A lone arginine stands among aspartates, glutamates and a few uncharged residues on a mostly helical surface of our target, a HEAT repeat protein from Nocardiopsaceae.

The target's sequence is: MTSPLDDAALAAFLESQDSAWLAEQLMLVADEDPITRIRLTAAAGSENAADEARDAVLSAIGKHSPGQDDEEPDLLHRAVDLLEDLADYGFEDESADIADEAREAYASRHGEDDSEHLARLDALADGEGE

We begin with this minibinder of 89 residues: NFFFIFNPNGSAREMKRLAYRLLVEFSKEYKRYVKEGDREGAIEAIEEFKRVLERVLERYDFTRPPDLKFKKLVKRMIRFAKRLKRRLR

This is the structural model for those sequences.
Amino acid sequence: MTSPLDDAALAAFLESQDSAWLAEQLMLVADEDPITRIRLTAAAGSENAADEARDAVLSAIGKHSPGQDDEEPDLLHRAVDLLEDLADYGFEDESADIADEAREAYASRHGEDDSEHLARLDALADGEGE
Amino acid sequence: NFFFIFNPNGSAREMKRLAYRLLVEFSKEYKRYVKEGDREGAIEAIEEFKRVLERVLERYDFTRPPDLKFKKLVKRMIRFAKRLKRRLR
Repeated sequence: MTSPLDDAALAAFLESQDSAWLAEQLMLVADEDPITRIRLTAAAGSENAADEARDAVLSAIGKHSPGQDDEEPDLLHRAVDLLEDLADYGFEDESADIADEAREAYASRHGEDDSEHLARLDALADGEGE
Repeated sequence: NFFFIFNPNGSAREMKRLAYRLLVEFSKEYKRYVKEGDREGAIEAIEEFKRVLERVLERYDFTRPPDLKFKKLVKRMIRFAKRLKRRLR
């Protein structure tokens, strides 16, 4: 092998591994990455996941720096991804409530410019329901 | 010109990025029409946004779990557009 594994080959390798090894690998990631830990907690159905997600999103807004959107998949982008995951895992009302609070916090701290973050939070806050 | 870029064989990550760009472009147009008091323009922007997303639902192959999350995201964006249209009435 003279090149890095592509995503399809890596996925195939992971699919061939037993669940105990996969769970161990996921726990190693979760121990180092609070957002991943919260996502797995939500997937497991823990009621605490929504409170933890709220704290993570608001913390990410507080740490967000102007212009950071251009450089990396930043912490706030990942925190908003988490809200989308919560909605997928059965926490739709909680995700919408958190998104509504988050868009106000974002606008208060960073302004109301049309950012991807605000547009995504608007869609989460107002897109739930029927 | 995000509204016209669609790759049914693209990865879920690539397609999510395109969907977010579409959302941002739509949000800019919608807010401008609302600020100008152009209700018909705002409705047309909503309908174009919905139309593009509905084509994604129709043509994109959602056979894997990450792609299923993308399908839910697209459906959420369509619900958002429908709510905005109701607010204009």

The binder's helix 1 lies against that arginine, target R120, while its helix 3 runs past target D85 and D88 and along the stretch from D122 to E128. Each candidate carries one or more swaps in the binder and is compared with the current lead, the best design so far. All structures and all changes in binding here come from prediction, not measurement.

The first candidate, K16→E, is predicted to be very harmful. In helix 1, K16 only brushes target E84, and the glutamate finds no lasting partner. The binder shifts, losing links to target E84, D85 and L124, although its R79 gains a salt bridge to target D88. A likely cause is repulsion between the new carboxylate and the acidic surface.

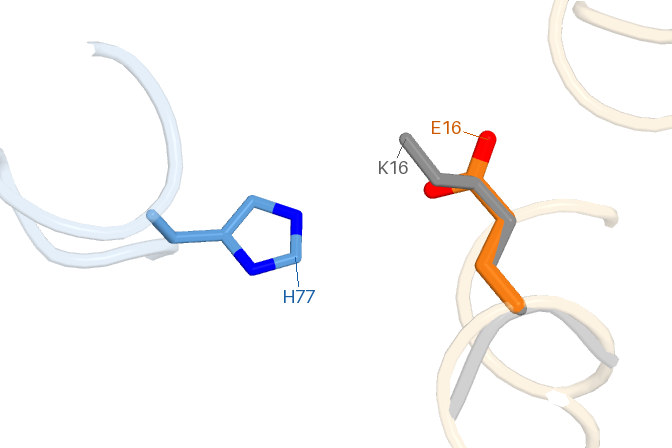
K16→E near target H77, with the old binder laid onto the new pose, the old side chain gray, the new one orange and the target blue. The close-ups each come from a single predicted structure, whose polar contacts are dashed; only those that persist from model to model count as bonds in the text.

R76→P, in helix 3, is also predicted to do great harm. The arginine forms a salt bridge with target D88 and rests against L124 and G127; proline keeps none of this. Binder K72 picks up target D85 and D88, but contacts with E84 and D122 go. Proline also lacks the amide hydrogen a helix uses, so the backbone may suffer too.

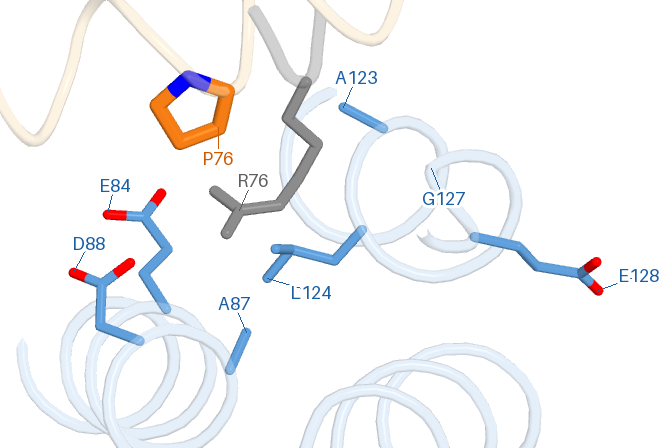
R76→P among target E84, A87, D88, A123, L124, G127 and E128.

Pairing K72→M with R79→M gives a strongly harmful prediction. On helix 3, K72 grazes target D88 and R79 donates a hydrogen bond to the backbone of target G127. With the methionines, the binder cannot be placed reliably. Losing positive charge opposite an acidic surface is a plausible reason, though we cannot divide the blame.

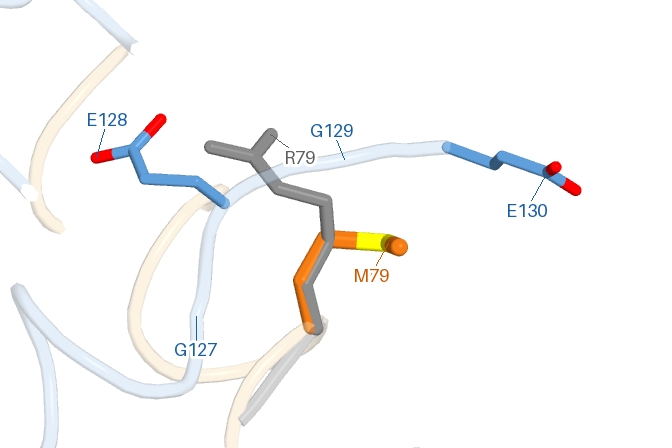
R79→M beside target G127, E128, G129 and E130, with the variant laid onto the earlier pose.

F80→Y is predicted to be helpful, and this candidate becomes the current lead. Either ring, projecting from helix 3, lies against target D122, A123 and D126. Elsewhere, binder R79 gains contact with target E130, while binder R76 leaves target L124. The hydroxyl may suit the polar rim of this patch, but no new hydrogen bond appears to explain the gain.

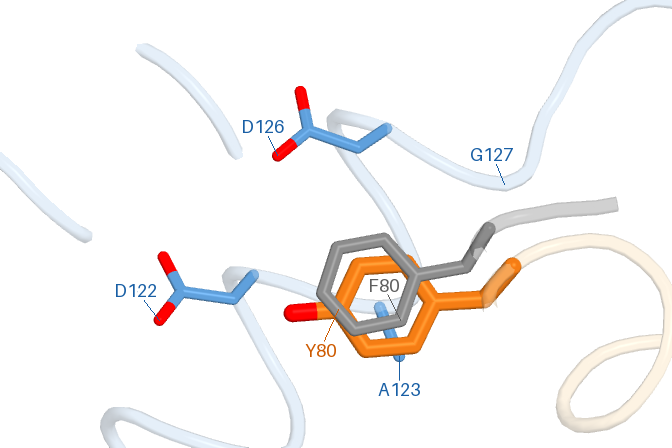
F80→Y with target D122, A123, D126 and G127.

For K28→Y with L73→Y, the predicted effect is severely harmful. In the current lead, K28 of helix 1 touches target D114, and L73 of helix 3 just reaches target E84. The variant has no dependable pose. The bulky rings may be hard to accommodate, but such modest contacts do not explain the loss.

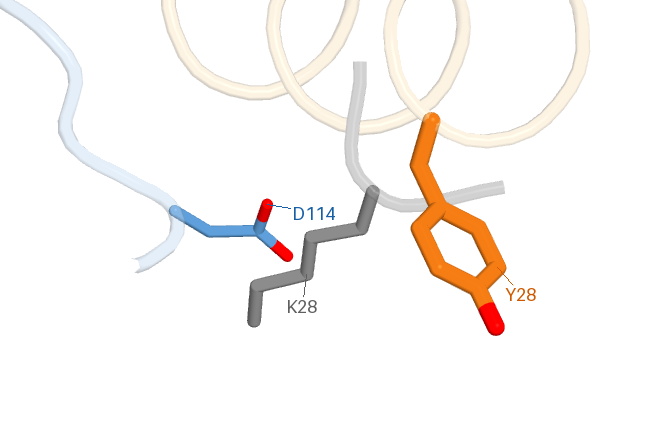
K28→Y beside target D114.

The candidate carrying Y20→I and Y60→R is predicted to be helpful, and both swaps are kept. In helix 1, isoleucine retains the tyrosine's packing against target E116 and R120 but gives up contact with H77 and hydrogen bonds to E84 and R120. Binder K16 now forms salt bridges with target D81 and E84, despite lying near the like charge of R120. Perhaps the smaller side chain makes room for that lysine. Loop position 60 has no steady target contact in either form, yet its added charge could contribute.

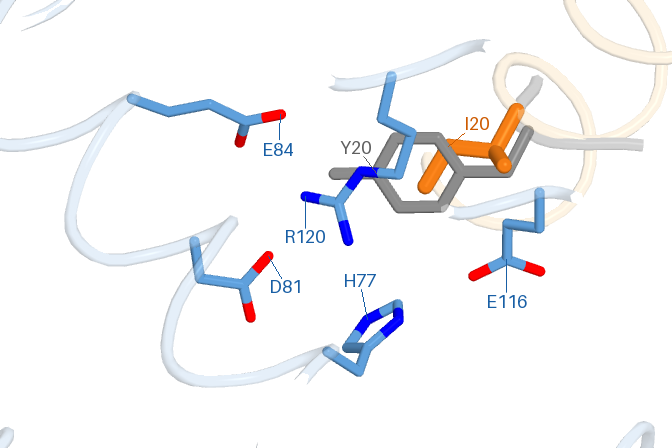
Y20→I among target H77, D81, E84, E116 and R120.

K16→N and L23→D, both in helix 1, are together predicted to be very harmful. Asparagine cannot supply the lysine's salt bridges to target D81 and E84, and aspartate puts a charge where leucine covers target A119, R120 and A123. No convincing complex emerges. Lost charge pairing and the cost of burying a carboxylate are both reasonable explanations.

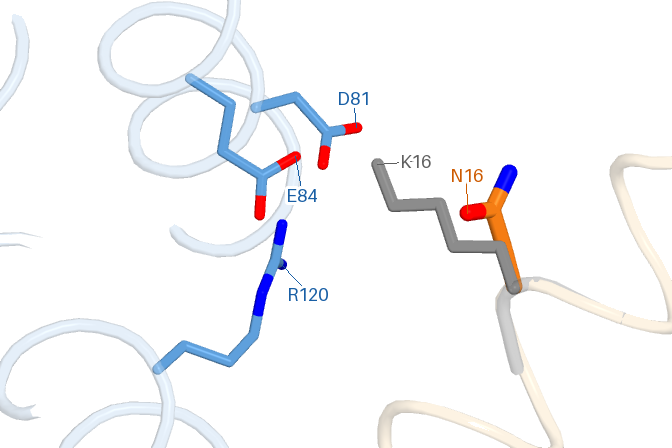
K16→N near target D81, E84 and R120, with the variant overlaid on the earlier pose.

Next comes K31→L with R76→K, a pair predicted to be highly harmful. K31, in helix 1, pairs with target D114 and D122, while binder R76 now bridges target D88 and E128 and leans on L124 and G127. The variant's placement is uncertain. Leucine removes a charge, and lysine, though still positive, lacks arginine's broad, flat hydrogen-bonding group; either change could matter.

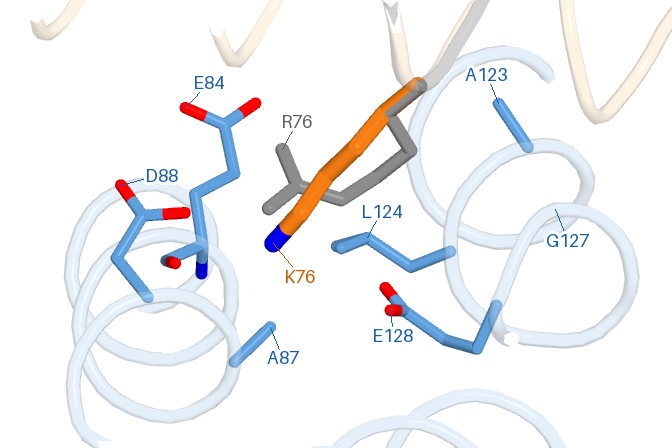
R76→K near target D88, L124, G127 and E128, with the variant set onto the earlier pose.

Combining I20→F with Y80→L is likewise predicted to be very harmful. I20 sits against target E116 and R120, and Y80 against target D122, A123 and D126; after the swaps, no pose can be trusted. Helix 1 gains a ring as helix 3 loses one. Earlier designs dock with tyrosine at binder position 20, so ring size there seems an incomplete explanation.

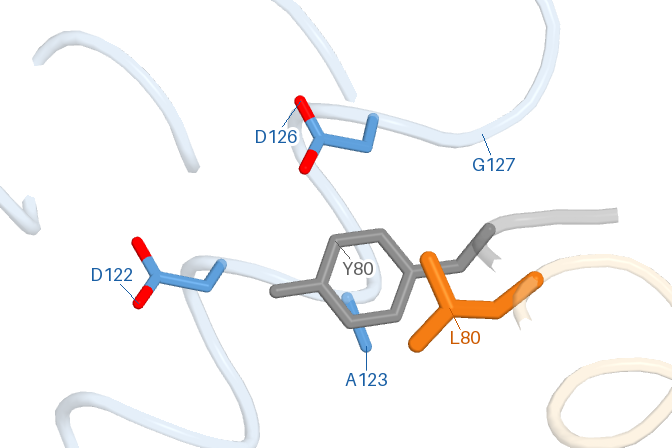
Y80→L with target D122, A123, D126 and G127.

The prediction for K69→F with Y80→W is again strongly harmful. Phenylalanine cannot replace the salt bridge from K69, in helix 3, to target D85, and tryptophan brings a larger ring to the patch around target A123. The binder finds no clear seat, and we cannot tell whether lost charge or added bulk is responsible.

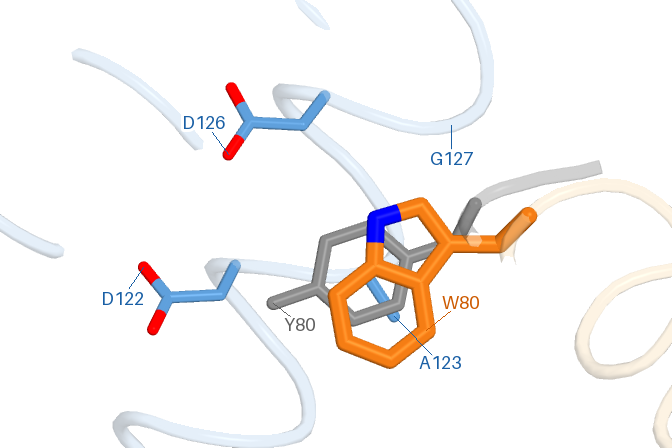
Y80→W beside target D122, A123, D126 and G127.

Swapping R76→N and Y80→T together is predicted to do severe harm. These residues lie a turn apart on helix 3 and between them reach target D88 and much of the stretch from D122 to E128. The variant has no reliable pose, probably because short, neutral side chains offer neither the arginine's reach and charge nor the ring's surface.

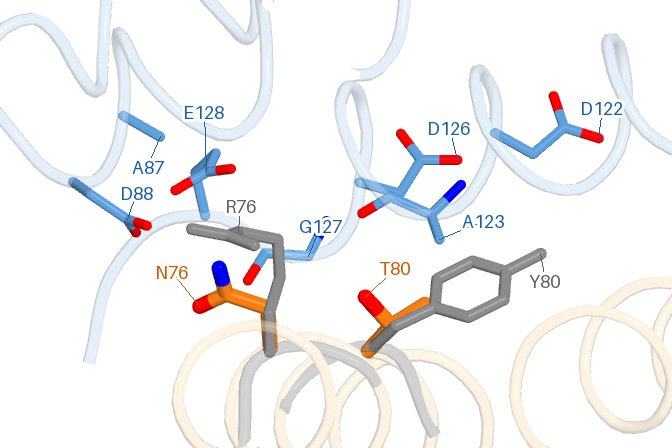
R76→N and Y80→T near target D88, D122, A123, D126 and E128, with the variant laid onto the earlier pose.

Y80→L returns alongside R87→K, and the candidate is predicted to be very harmful. Leucine still meets target A123 and D126 but loses D122. Farther along helix 3, the lysine drops the arginine's salt bridge to target D126, and binder R79 loses its hydrogen bond to target G127. Keeping a charge evidently does not guarantee keeping its partner.

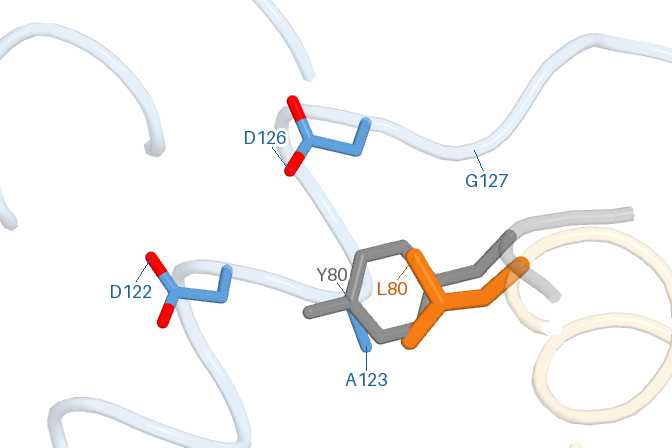
Y80→L shown against target D122, A123, D126 and G127.

With R64→Y and Y80→V, the predicted result is highly harmful. Valine touches only target A123, giving up the tyrosine's contacts with D122 and D126. Loop position 64 goes from no steady contact to a glancing one with target A11. The shrinking footprint suggests that the ring matters, although every replacement of Y80 has come with a second swap.

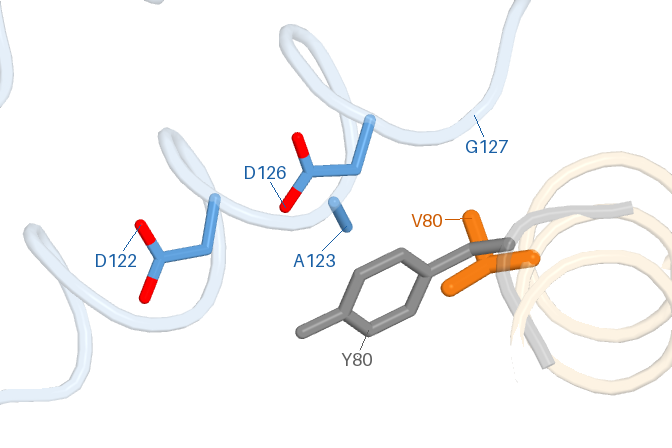
Y80→V with target D122, A123, D126 and G127.

On its own, K28→S is predicted to be harmless, bringing no real change, so the current lead stands. The lysine rests against target D114, whereas serine forms a hydrogen bond to it. One modest interaction seems to substitute for another at this helix 1 position.

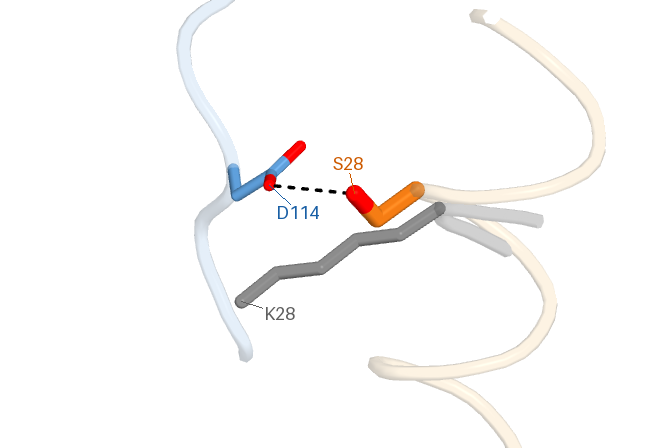
K28→S beside target D114.

F4→G together with M77→Y is predicted to be helpful, and both swaps enter the current lead. M77, in helix 3, makes no sustained target contact, but the tyrosine reaches target A123, already flanked by binder L23 and Y80. Alanine's small side chain lets a ring approach closely, which may improve packing. Loop position 4 has no steady target partner before or after, though an indirect contribution remains possible.

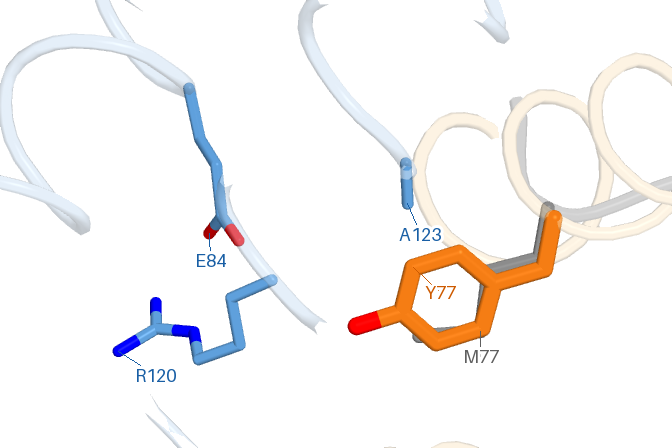
M77→Y near target E84, R120 and A123.

The pair K72→Y and R79→L is predicted to be severely harmful. K72 lies against target D88, while R79 touches target G127, hydrogen-bonds to its backbone and forms a salt bridge with E128. The binder now adopts a different pose, with the tyrosine skimming target D81 and the leucine unengaged. As with the methionines, removing both charges from helix 3 may cost the binder its orientation.

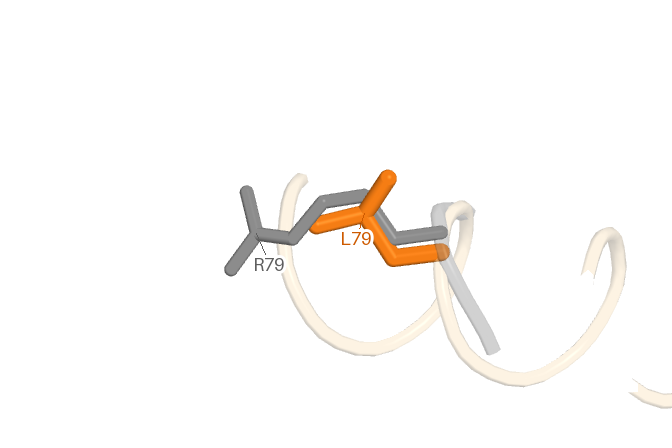
R79→L, with the old binder laid onto the new pose and no target residue close enough to draw.

R13→D plus K28→L comes out as harmless in prediction, about level with the current lead, and neither swap is kept. Position 13 in helix 1 pairs with target D7 in the starting design, but by now neither arginine nor aspartate holds a contact there. K28 has also lost its partner, and leucine restores contact with target D114 to no evident benefit.

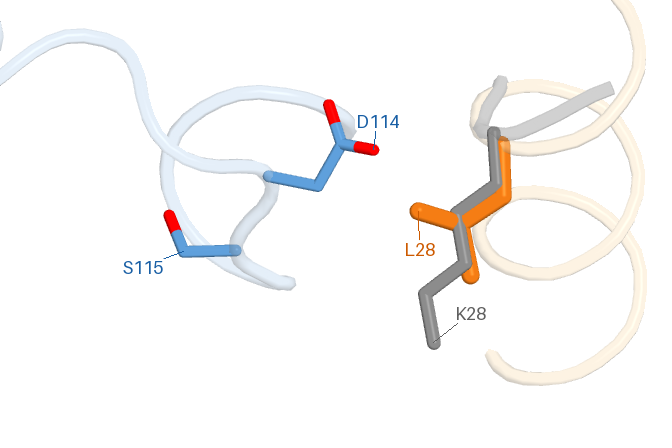
K28→L near target D114 and S115.

Making K50→L and F62→R together is predicted to be very harmful. Neither position, in helix 2 and a loop respectively, steadily touches the target before or after. Yet the pose shifts, and binder K31 loses its salt bridge to target D122. Contacts at the swapped sites do not explain this; a disturbance of the binder's own fold might.

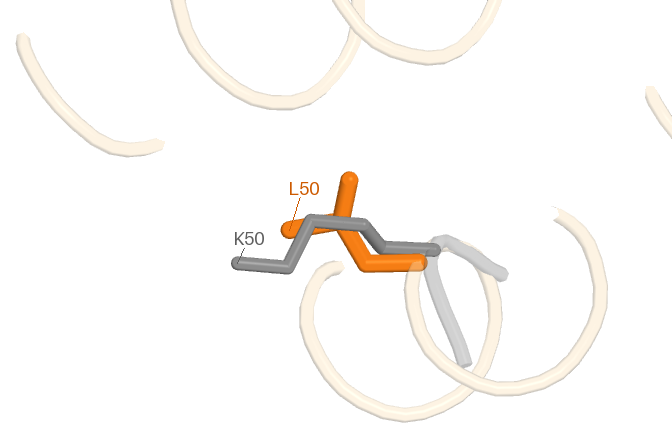
K50→L, with the old binder overlaid on the new pose and no target residue near enough to show.

The best design overall carries F4→G, Y20→I, Y60→R, M77→Y and F80→Y, and is predicted to bind far better than the start.

Its sequence is: NFFGIFNPNGSAREMKRLAIRLLVEFSKEYKRYVKEGDREGAIEAIEEFKRVLERVLERRDFTRPPDLKFKKLVKRYIRYAKRLKRRLR

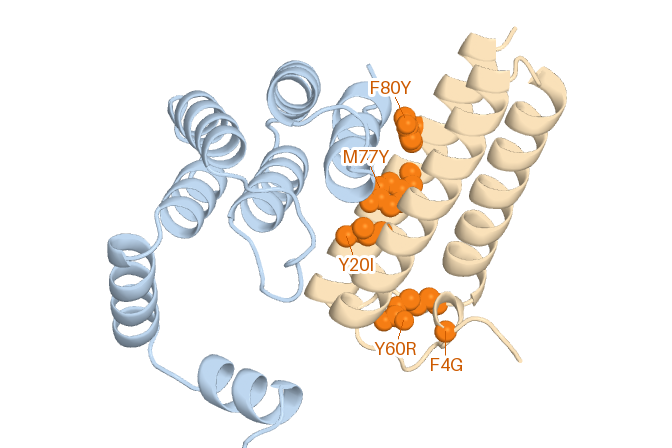
The whole final complex, with the target pale blue, the binder pale orange and side chains that differ from the start as orange spheres.

For this target, the predictions favor a packed center bordered by positive charge. On helix 1, the aliphatic I20, L23 and V24 cover target E116, A119, R120 and A123. On helix 3, Y77 and Y80 gather around target A123. Tyrosine at binder position 80 is the only gain isolated by a single swap; I20 and Y77 each arrive with a companion.

Around that center, the favored side chains are long and basic. Binder K16 pairs with target D81 and E84, K31 with target D122, and K69 with target D85. Binder K72 and R76 meet target D88, while the binder's R76, R79, R83 and R87 line the target's D126 to E128. Binder positions 13 and 28 appear more forgiving.

The predictions argue against an acid at binder position 16 or a proline at 76. With less certainty, since the evidence comes from paired swaps, they also disfavor charging L23, stripping basic residues from helix 3, trading its interface arginines for lysines, and replacing Y80 with a smaller residue or tryptophan. Even away from the interface, changing binder K50 and F62 together carries a large predicted cost.